The target is a KdsC family phosphatase from Planktothrix: MFKPQFWFKKKQRCDFAKVKLLATDVDGVLTDGKIIFSDDGIQYKNFNVKDGLGIKLLLDHNIHVAILTASKSQAIIQRANNLAIKIVLTGLTDKLAALHEVCNNLQISTTEVAYIGDDVNDIAVIKEVGVGCCVLDAHPQVKIAASHITTNPGGAGAVREICDLILASKNMDINS

The starting design is a 69-residue minibinder: GTVEVPEDENAPPGQLIPANPDDEWLIILPGRVIRVVNPPVKARIRKDGKPAKATKISDDLFRLEVVDQ

Structure prediction before any mutation:
């Protein structure tokens, strides 16, 4: 009997120093992918404070941050407001078109974007951007497409890991 | 632990031979990623020594078939 297939892949080089925009999915990336529903139909999402600080550090260094998500949950809007994320595209059916629109509005190339996703609807964006990332617990096909696989799973600091890599690569020590 | 590592179709069983020894490679498993550094890597196919089957998808990607007994 055969077991599920596994992969052996050459690691691609990633140039985090060129990144001017971090674009991120929400469910399974900023969260662990669990959704809690109340009897009133309210959705709760469990965000990680470590990701929040990483995002704030990017914004403080004039690196753009965007949320690209298929979800319409209001919790996403509240989290984005809390972090001062201004570029929030929800309810998306075509994340690649949304990415191109954001890049056009910011006047940046997709080669200057880092994206982090977790599932098959992220693959087109992951392949398009300069630094296509996925979380440790991403779908296997997403891991194959990504240039960087985080050491942390979604909702457990995966986005913070990417924030730190971007900042470090740009020598954000301002020692003036 | 033991991890079955793919064989190059053109290499003897049980040995991974990358085209460029300076390249870093990844073994992608469900819920786990193992970095392969300092090639060539003498991969432990399995604890029992049986080779895994590998299919070349491209110069940079192989699909592994792990056969359970």
């Amino acid at each position: 009997m055969f077991k599920p297939q596994f992969w052996f892949k050459k690691k691609q080089r990633c140039d985090f120093a060129k990144v001017k925009l971090l674009a991120t999915d929400v469910d399974g990336v900023l969260t662990d992918g669990k959704i809690i529903f109340s009897d009133d139909g309210i959705q709760y999402k469990n965000f990680n404070v470590k990701d929040g600080l990483g995002i704030k550090l990017l914004l403080d260094h004039n690196i753009h941050v965007a949320i690209l998500t298929a979800s319409k949950s209001q919790a996403i809007i509240q989290r984005a407001n809390n972090l001062a994320i201004k570029i929030v595209l929800t309810g998306l059916t075509d994340k690649l078109a949304a990415l191109h629109e954001v890049c056009n509005n910011l006047q940046i190339s997709t080669t200057e974007v880092a994206y982090i996703g977790d599932d098959v609807n992220d693959i087109a964006v992951i392949k398009e951007v300069g630094v296509g990332c996925c979380v440790l617990d991403a779908h296997p096909q997403v891991k194959i497409a990504a240039s960087h696989i985080t050491t942390n799973p979604g909702g457990a600091g995966a986005v913070r890991e990417i924030c730190d890599l971007i900042l470090a690569s740009k020598n954000m020590d301002i020692n003036s | 632990g033991t991890v079955e590592v793919p064989e190059d179709e053109n290499a003897p069983p049980g040995q991974l031979i990358p085209a460029n020894p300076d390249d870093e490679w990844l073994i992608i498993l469900p819920g786990r990623v193992i970095r392969v550094v300092n090639p060539p890597v003498k991969a432990r196919i399995r604890k029992d020594g049986k080779p895994a089957k590998a299919t070349k998808i491209s110069d940079d990607l192989f699909r592994l078939e792990v056969v359970d007994q």

The site centres on a target strand made of Phe6, Trp7, Phe8, Lys9 and Lys10, with Lys143, Ile144 and Ile149 nearby. The binder's first and fourth strands flank this aromatic, positively charged segment and form backbone hydrogen bonds with it. All structures here are computed, and every effect on binding is judged from those models rather than measured. Edits are always to the binder, and each mutant is built on the running best and compared with it.

Q: What happens with Glu24Asp, Ile28Leu, Ile57Leu and Glu65Met together?

A: The mutant comes out behind in the prediction and has no reliable pose. In the starting design, loop residue Glu24 bonds through its backbone to target Lys11, while Ile28, on the first strand, lies against target Trp7, Lys9 and Lys143. Ile57 and Glu65 only graze the target. Leucine branches differently and may fit Ile28's place less well, but any of the edits could be responsible.

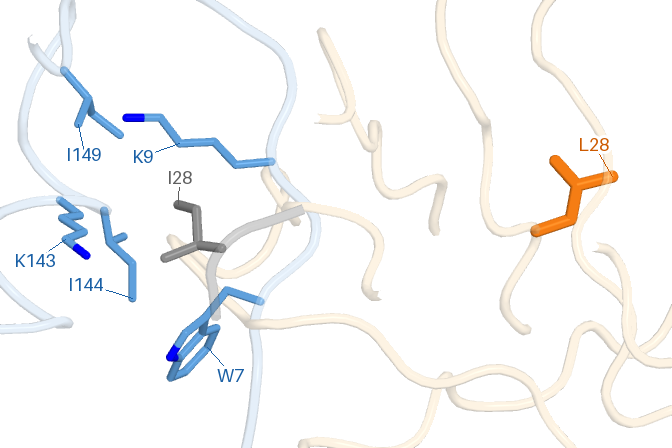
Ile28Leu near target Trp7, Lys9 and Lys143, with the old side chain gray, the new one orange and target residues blue. Each close-up shows one of several predicted models, with close polar atoms joined by dashes; the text goes by what most predictions agree on, which may be fewer bonds.

Q: How about Leu29Phe, Arg63Tyr, Leu64Val and Val67Phe?

A: This is a poorer predicted binder, with no dependable placement on the target. Leu29 and Leu64, on the two flanking strands, both rest on target Phe6, and Arg63 lies along target Gln5 and Trp7. Val67 has no lasting contact. Enlarging one leucine while shrinking the other may spoil the fit around Phe6, though neither edit is tested alone.

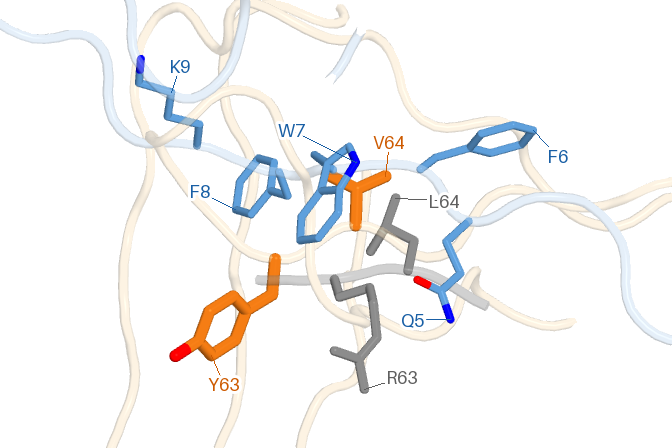
Arg63Tyr and Leu64Val beside target Gln5, Phe6 and Trp7.

Q: What does Glu24Thr do by itself?

A: It puts the design behind in the prediction, and the pose becomes uncertain. Glu24 packs against target Lys11 as well as bonding to its backbone. Threonine has the same backbone atoms, so the likely cause is its short, branched, neutral side chain, which may suit the loop or the neighbouring lysine less well.

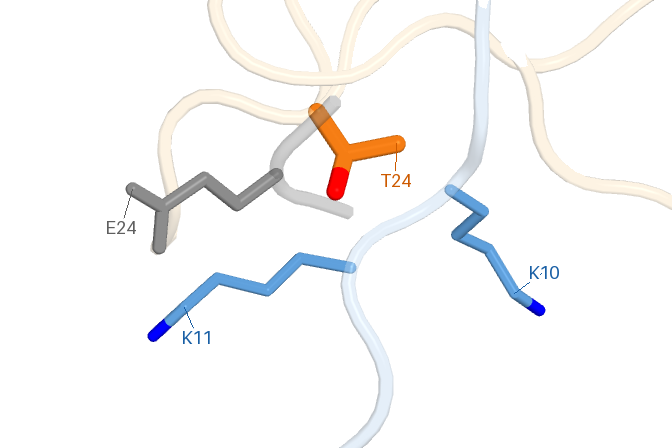
Glu24Thr next to target Lys10 and Lys11.

Q: And Arg63Asp, on the fourth strand?

A: Again the result is a poorer predicted binder that cannot be placed reliably. An acid might seem a natural match for a lysine-rich site, but this position faces target Gln5 and Trp7. Arginine can lay its long side chain along a tryptophan ring. Aspartate probably lacks the reach, and it also tends to disfavor strands.

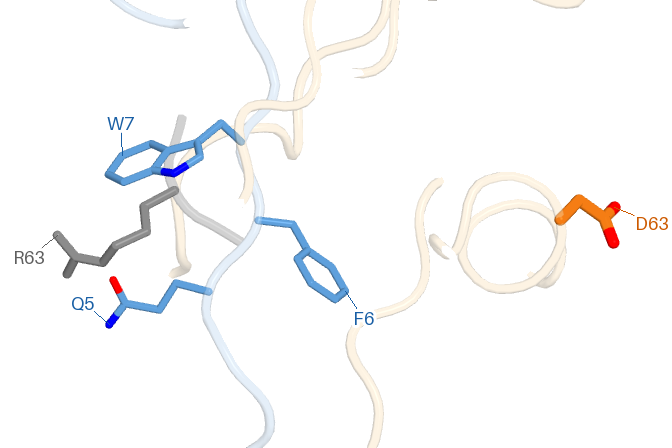
Arg63Asp with target Gln5, Phe6 and Trp7.

Q: Where do Ile28Met, Arg63Ile, Leu64Met and Asp68Tyr lead?

A: The prediction places this mutant behind, without a settled pose. Ile28 and Arg63 both touch target Trp7, Leu64 covers target Phe6, and Asp68, near the binder's end, forms a salt bridge with target Lys3. Tyrosine cannot make that bridge, and flexible methionines may pack less snugly, but these effects cannot be separated.

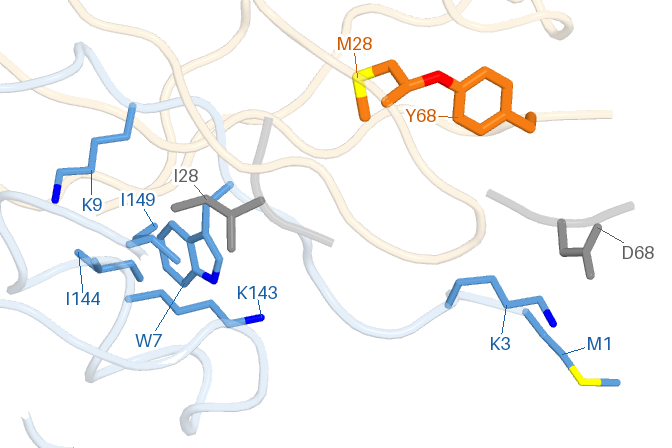
Ile28Met and Asp68Tyr, shown with target Lys3, Trp7, Lys9 and Lys143.

Q: What comes of Glu24Trp, Leu29Glu, Leu64Ile and Asp68Glu?

A: They make a poorer predicted binder, and no trustworthy complex emerges. Trp24 removes the acid beside target Lys11, and Glu29 puts a charge where leucine met the ring of target Phe6. Either could be costly. The other two edits, which also face Phe6 and target Lys3 respectively, are chemically milder but cannot be ruled out.

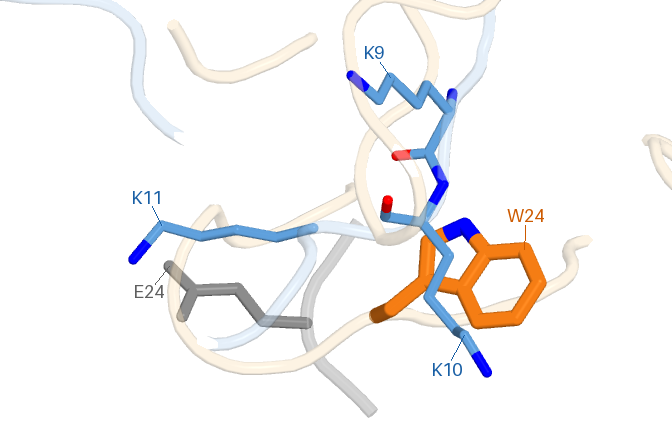
Glu24Trp alongside target Lys9, Lys10 and Lys11.

Q: What about Pro18Asp and Ala19Leu, in a binder loop?

A: The mutant comes out far ahead in the prediction and becomes the running best. Neither original residue has a steady contact. Now Leu19 packs against target Phe8, as do the binder's Ile17 and Ile45, and its Lys47 reaches target Phe6. Binder Leu16 leaves Phe8, and the salt bridge from Asp68 to target Lys3 disappears.

A fuller nonpolar enclosure of Phe8 plausibly explains the gain. Asp18 stays clear of the target, but replacing proline could help the loop rearrange, so the credit belongs to the pair.

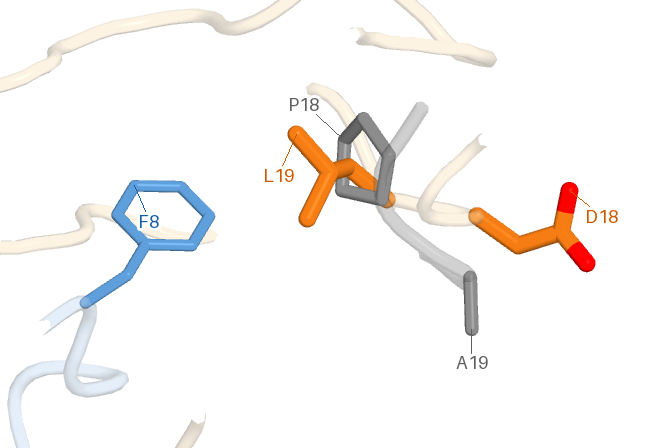
Ala19Leu and Pro18Asp with target Phe8.

Q: With that pair in place, how do Ile17Ser, Ile27Leu, Val33Thr and Lys56Glu fare?

A: They fall far behind in the prediction, leaving the pose in doubt. Ile17 in the loop and Ile27 on the first strand both press on target Phe8. Val33 only brushes target Leu136 and Lys143, and Lys56 makes no regular contact. Small, polar serine would take away some of Phe8's cover, a plausible but unproven cause.

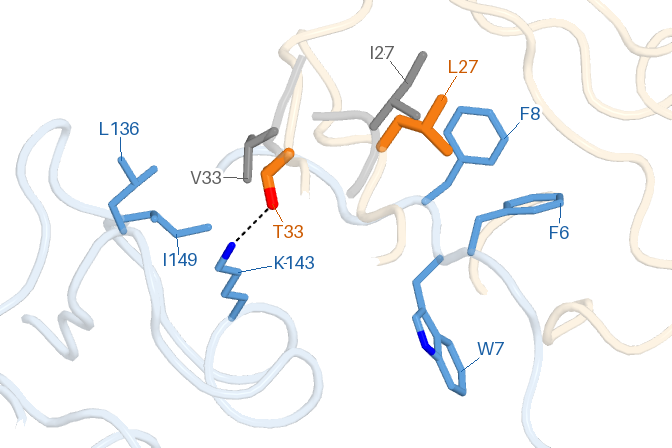
Ile27Leu and Val33Thr among target Phe6, Phe8, Leu136 and Lys143.

Q: What is the effect of Val41Ala?

A: The design becomes a far poorer predicted binder, with no clear pose. Val41 sits in a loop and has no steady contact with the target, so the interface contacts do not explain this. Valine may support the binder's own fold.

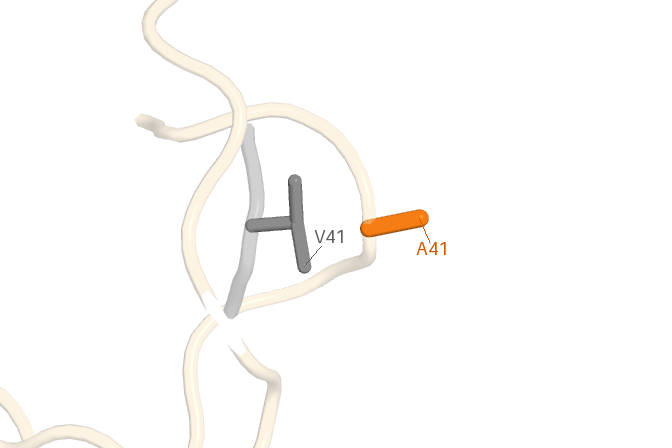
Val41Ala, with no target residue close enough to draw.

Q: How does Asp68Glu do alone?

A: It comes out about level in the prediction and is not kept. In the running best, position 68 no longer engages target Lys3, and the longer glutamate finds no steady partner either. Swapping one unengaged acid for another appears to matter little.

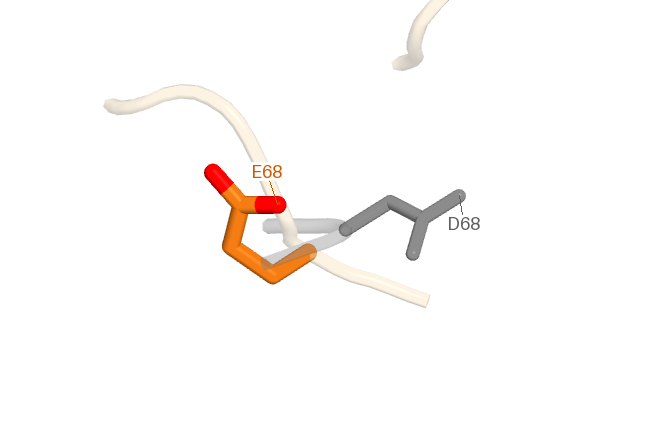
Asp68Glu, with no target residue within drawing range.

Q: What if Asp68Glu comes with Thr2Lys, Gly14Asp and Gly31Asp?

A: This is a better predicted binder, and all four edits are carried forward. Of these loop residues, only Asp31 reaches the target, just grazing Leu136. Its neighbours Leu29 and Pro30 gain backbone hydrogen bonds to target Lys143, and binder Ile45 adds contact with target Phe6. Binder Leu64 loses contact with target Trp7, and Val66 with Phe6.

Replacing flexible Gly31 may settle its loop against Lys143. Since Asp68Glu was neutral alone, the gain probably comes from among the other three edits.

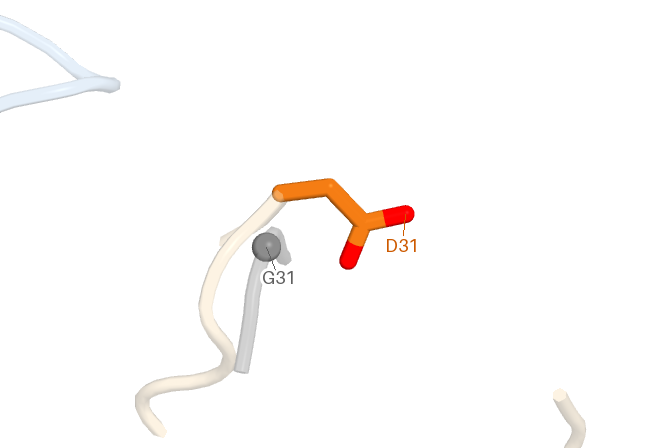
Gly31Asp, with no target residue near enough to be shown.

Q: What do Val37Lys and Ala52Val bring?

A: The prediction is roughly a tie, so the running best stands. Loop position 37 stays off the target, while Val52, on the third strand, packs against target Phe6, which alanine hardly reached. Binder Arg35 bonds to the backbone of target Ile149, and Leu64 and Val66 regain their lost contacts, but Ile45 lets go of Phe6. Extra contacts need not improve a design.

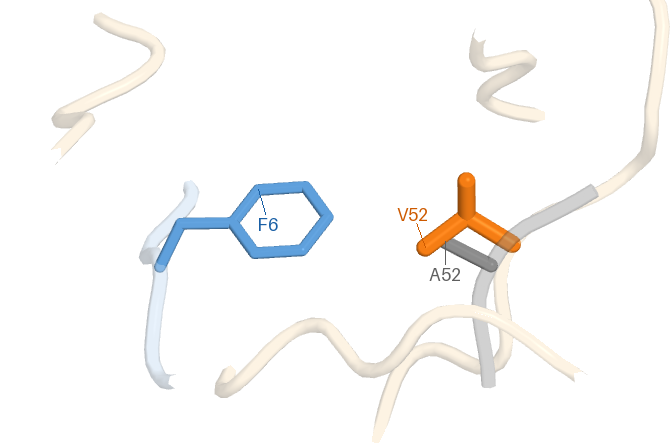
Ala52Val beside target Phe6.

Q: And Ala52Val paired with Pro30Asp?

A: Predicted binding is about unchanged, and neither edit is kept. Asp30 preserves the hydrogen bond to target Lys143, which uses the binder's backbone and so does not require proline. Binder Leu64 regains target Trp7. Once more Val52 gains target Phe6 as Ile45 loses it, suggesting that one contact simply replaces the other.

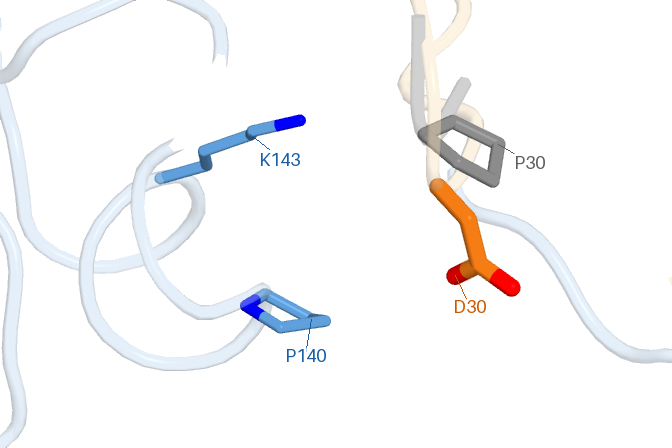
Pro30Asp near target Pro140 and Lys143.

Q: How do Glu24Gln and Leu61Met turn out?

A: The pair lands far behind in the prediction, with no convincing pose. Glutamine keeps Glu24's length but drops its charge beside target Lys11. Leu61, on the fourth strand, nestles against target Trp7, Lys9 and Ile144, where methionine may fit differently. Charge alone may not be the issue at position 24, since the mutant containing Asp24 also lost ground.

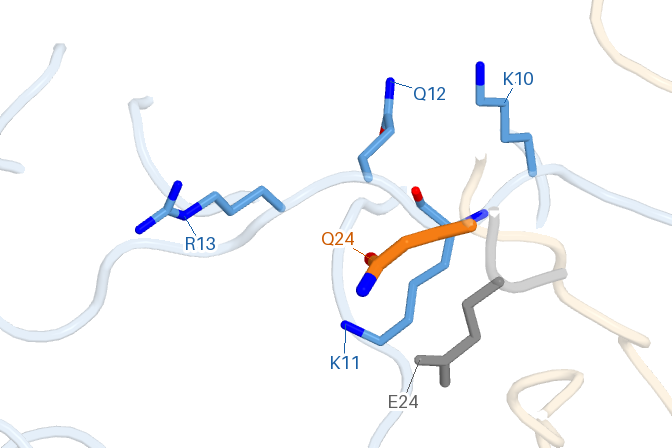
Glu24Gln with target Lys10, Lys11, Gln12 and Arg13.

Q: What follows from Pro30Leu and Ile45Tyr?

A: The outcome is a far poorer predicted binder whose position is unresolved. Pro30 bonds to target Lys143, and loop residue Ile45 touches both target Phe6 and Phe8. A bulky tyrosine could crowd those rings. The earlier tolerance of Asp30 makes Tyr45 the likelier suspect, although it does not clear Leu30.

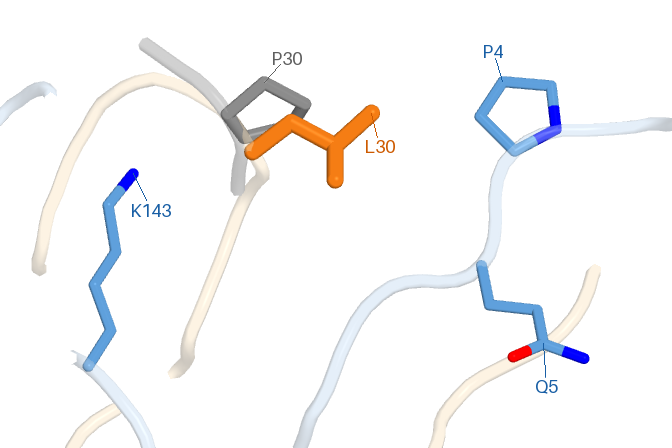
Pro30Leu near target Pro4, Gln5 and Lys143.

Q: What about Ile27Val, Leu29Pro, Asp31Asn and Val36Ala?

A: In the prediction they leave the design far behind, lacking a reliable pose. Ile27 touches target Phe6 and Phe8, and Val36, on the second strand, touches Phe8, so shrinking both would thin the packing. Leu29 meets Phe6 and bonds to target Lys143, and proline, with no backbone NH, could distort its strand. Asp31 is peripheral. No single cause is isolated.

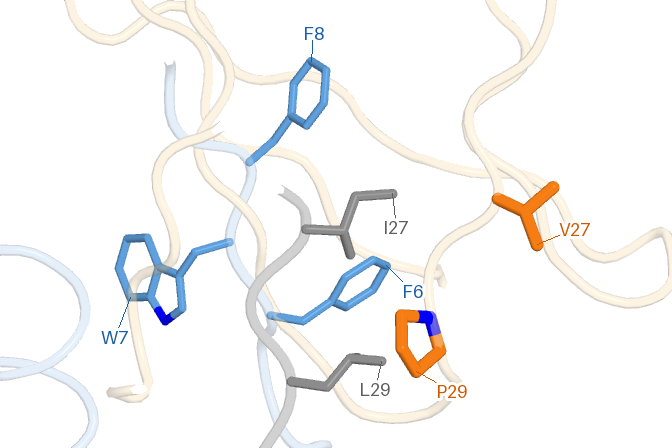
Ile27Val and Leu29Pro against target Phe6, Trp7 and Phe8.

Q: What does Leu26Glu do on the first strand?

A: The mutant comes out ahead in the prediction and becomes the running best. Like leucine, Glu26 bonds to the backbone of target Lys9 and packs against target Lys11. No new salt bridge appears, so the contacts do not explain the gain. A negative side chain may simply suit these positive surroundings better than a greasy one.

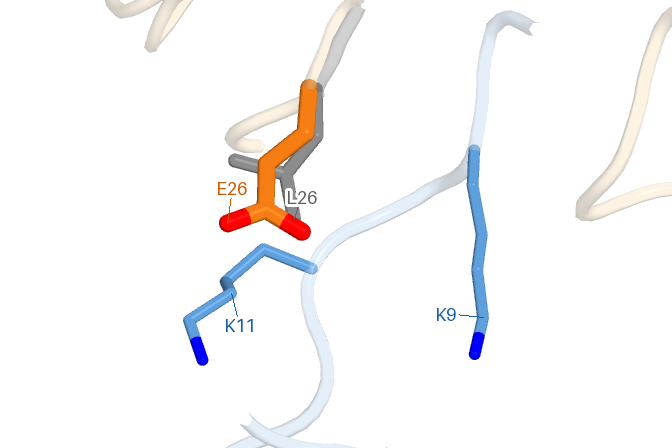
Leu26Glu with target Lys9 and Lys11.

The best design overall carries Thr2Lys, Gly14Asp, Pro18Asp, Ala19Leu, Leu26Glu, Gly31Asp and Asp68Glu. It is a far better predicted binder than the start, and its interface is modelled with confidence.

Its sequence is: GKVEVPEDENAPPDQLIDLNPDDEWEIILPDRVIRVVNPPVKARIRKDGKPAKATKISDDLFRLEVVEQ

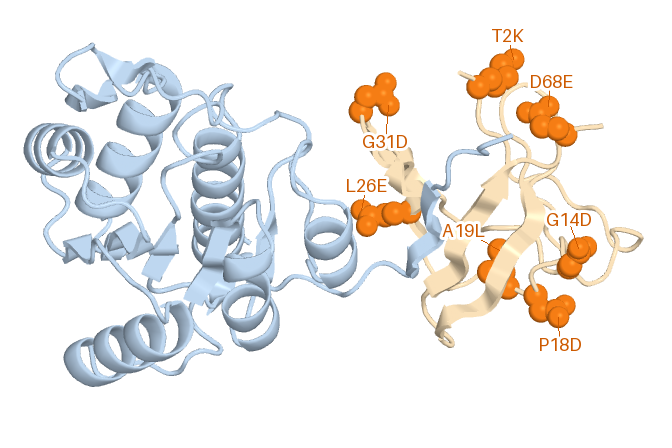
The final complex, with the target pale blue, the binder pale orange and side chains that differ from the start as orange spheres.

So what does this target want? The predictions favor backbone pairing along both sides of target Phe6 to Lys11, through binder positions 24, 26, 28, 60, 62 and 64, with the backbone at 29 and 30 bonding to target Lys143. They favor a nonpolar enclosure for target Phe8, supplied by Ile17, Leu19, Trp25, Ile27, Val36, Ile45 and Phe62, while Leu29 and Leu64 cover target Phe6. Leu61 and the long side chain of Arg63 lie against target Trp7. Near the target's Lys9 to Lys11, the favored design carries acids: Asp23, Glu24, Glu26 and Asp60.

The clearest edits to avoid are threonine at 24, aspartate at 63 and alanine at 41, even though that last position is off the interface. Evidence from combined edits also argues, less firmly, against shrinking, enlarging or charging the side chains that enclose the two phenylalanines in this design.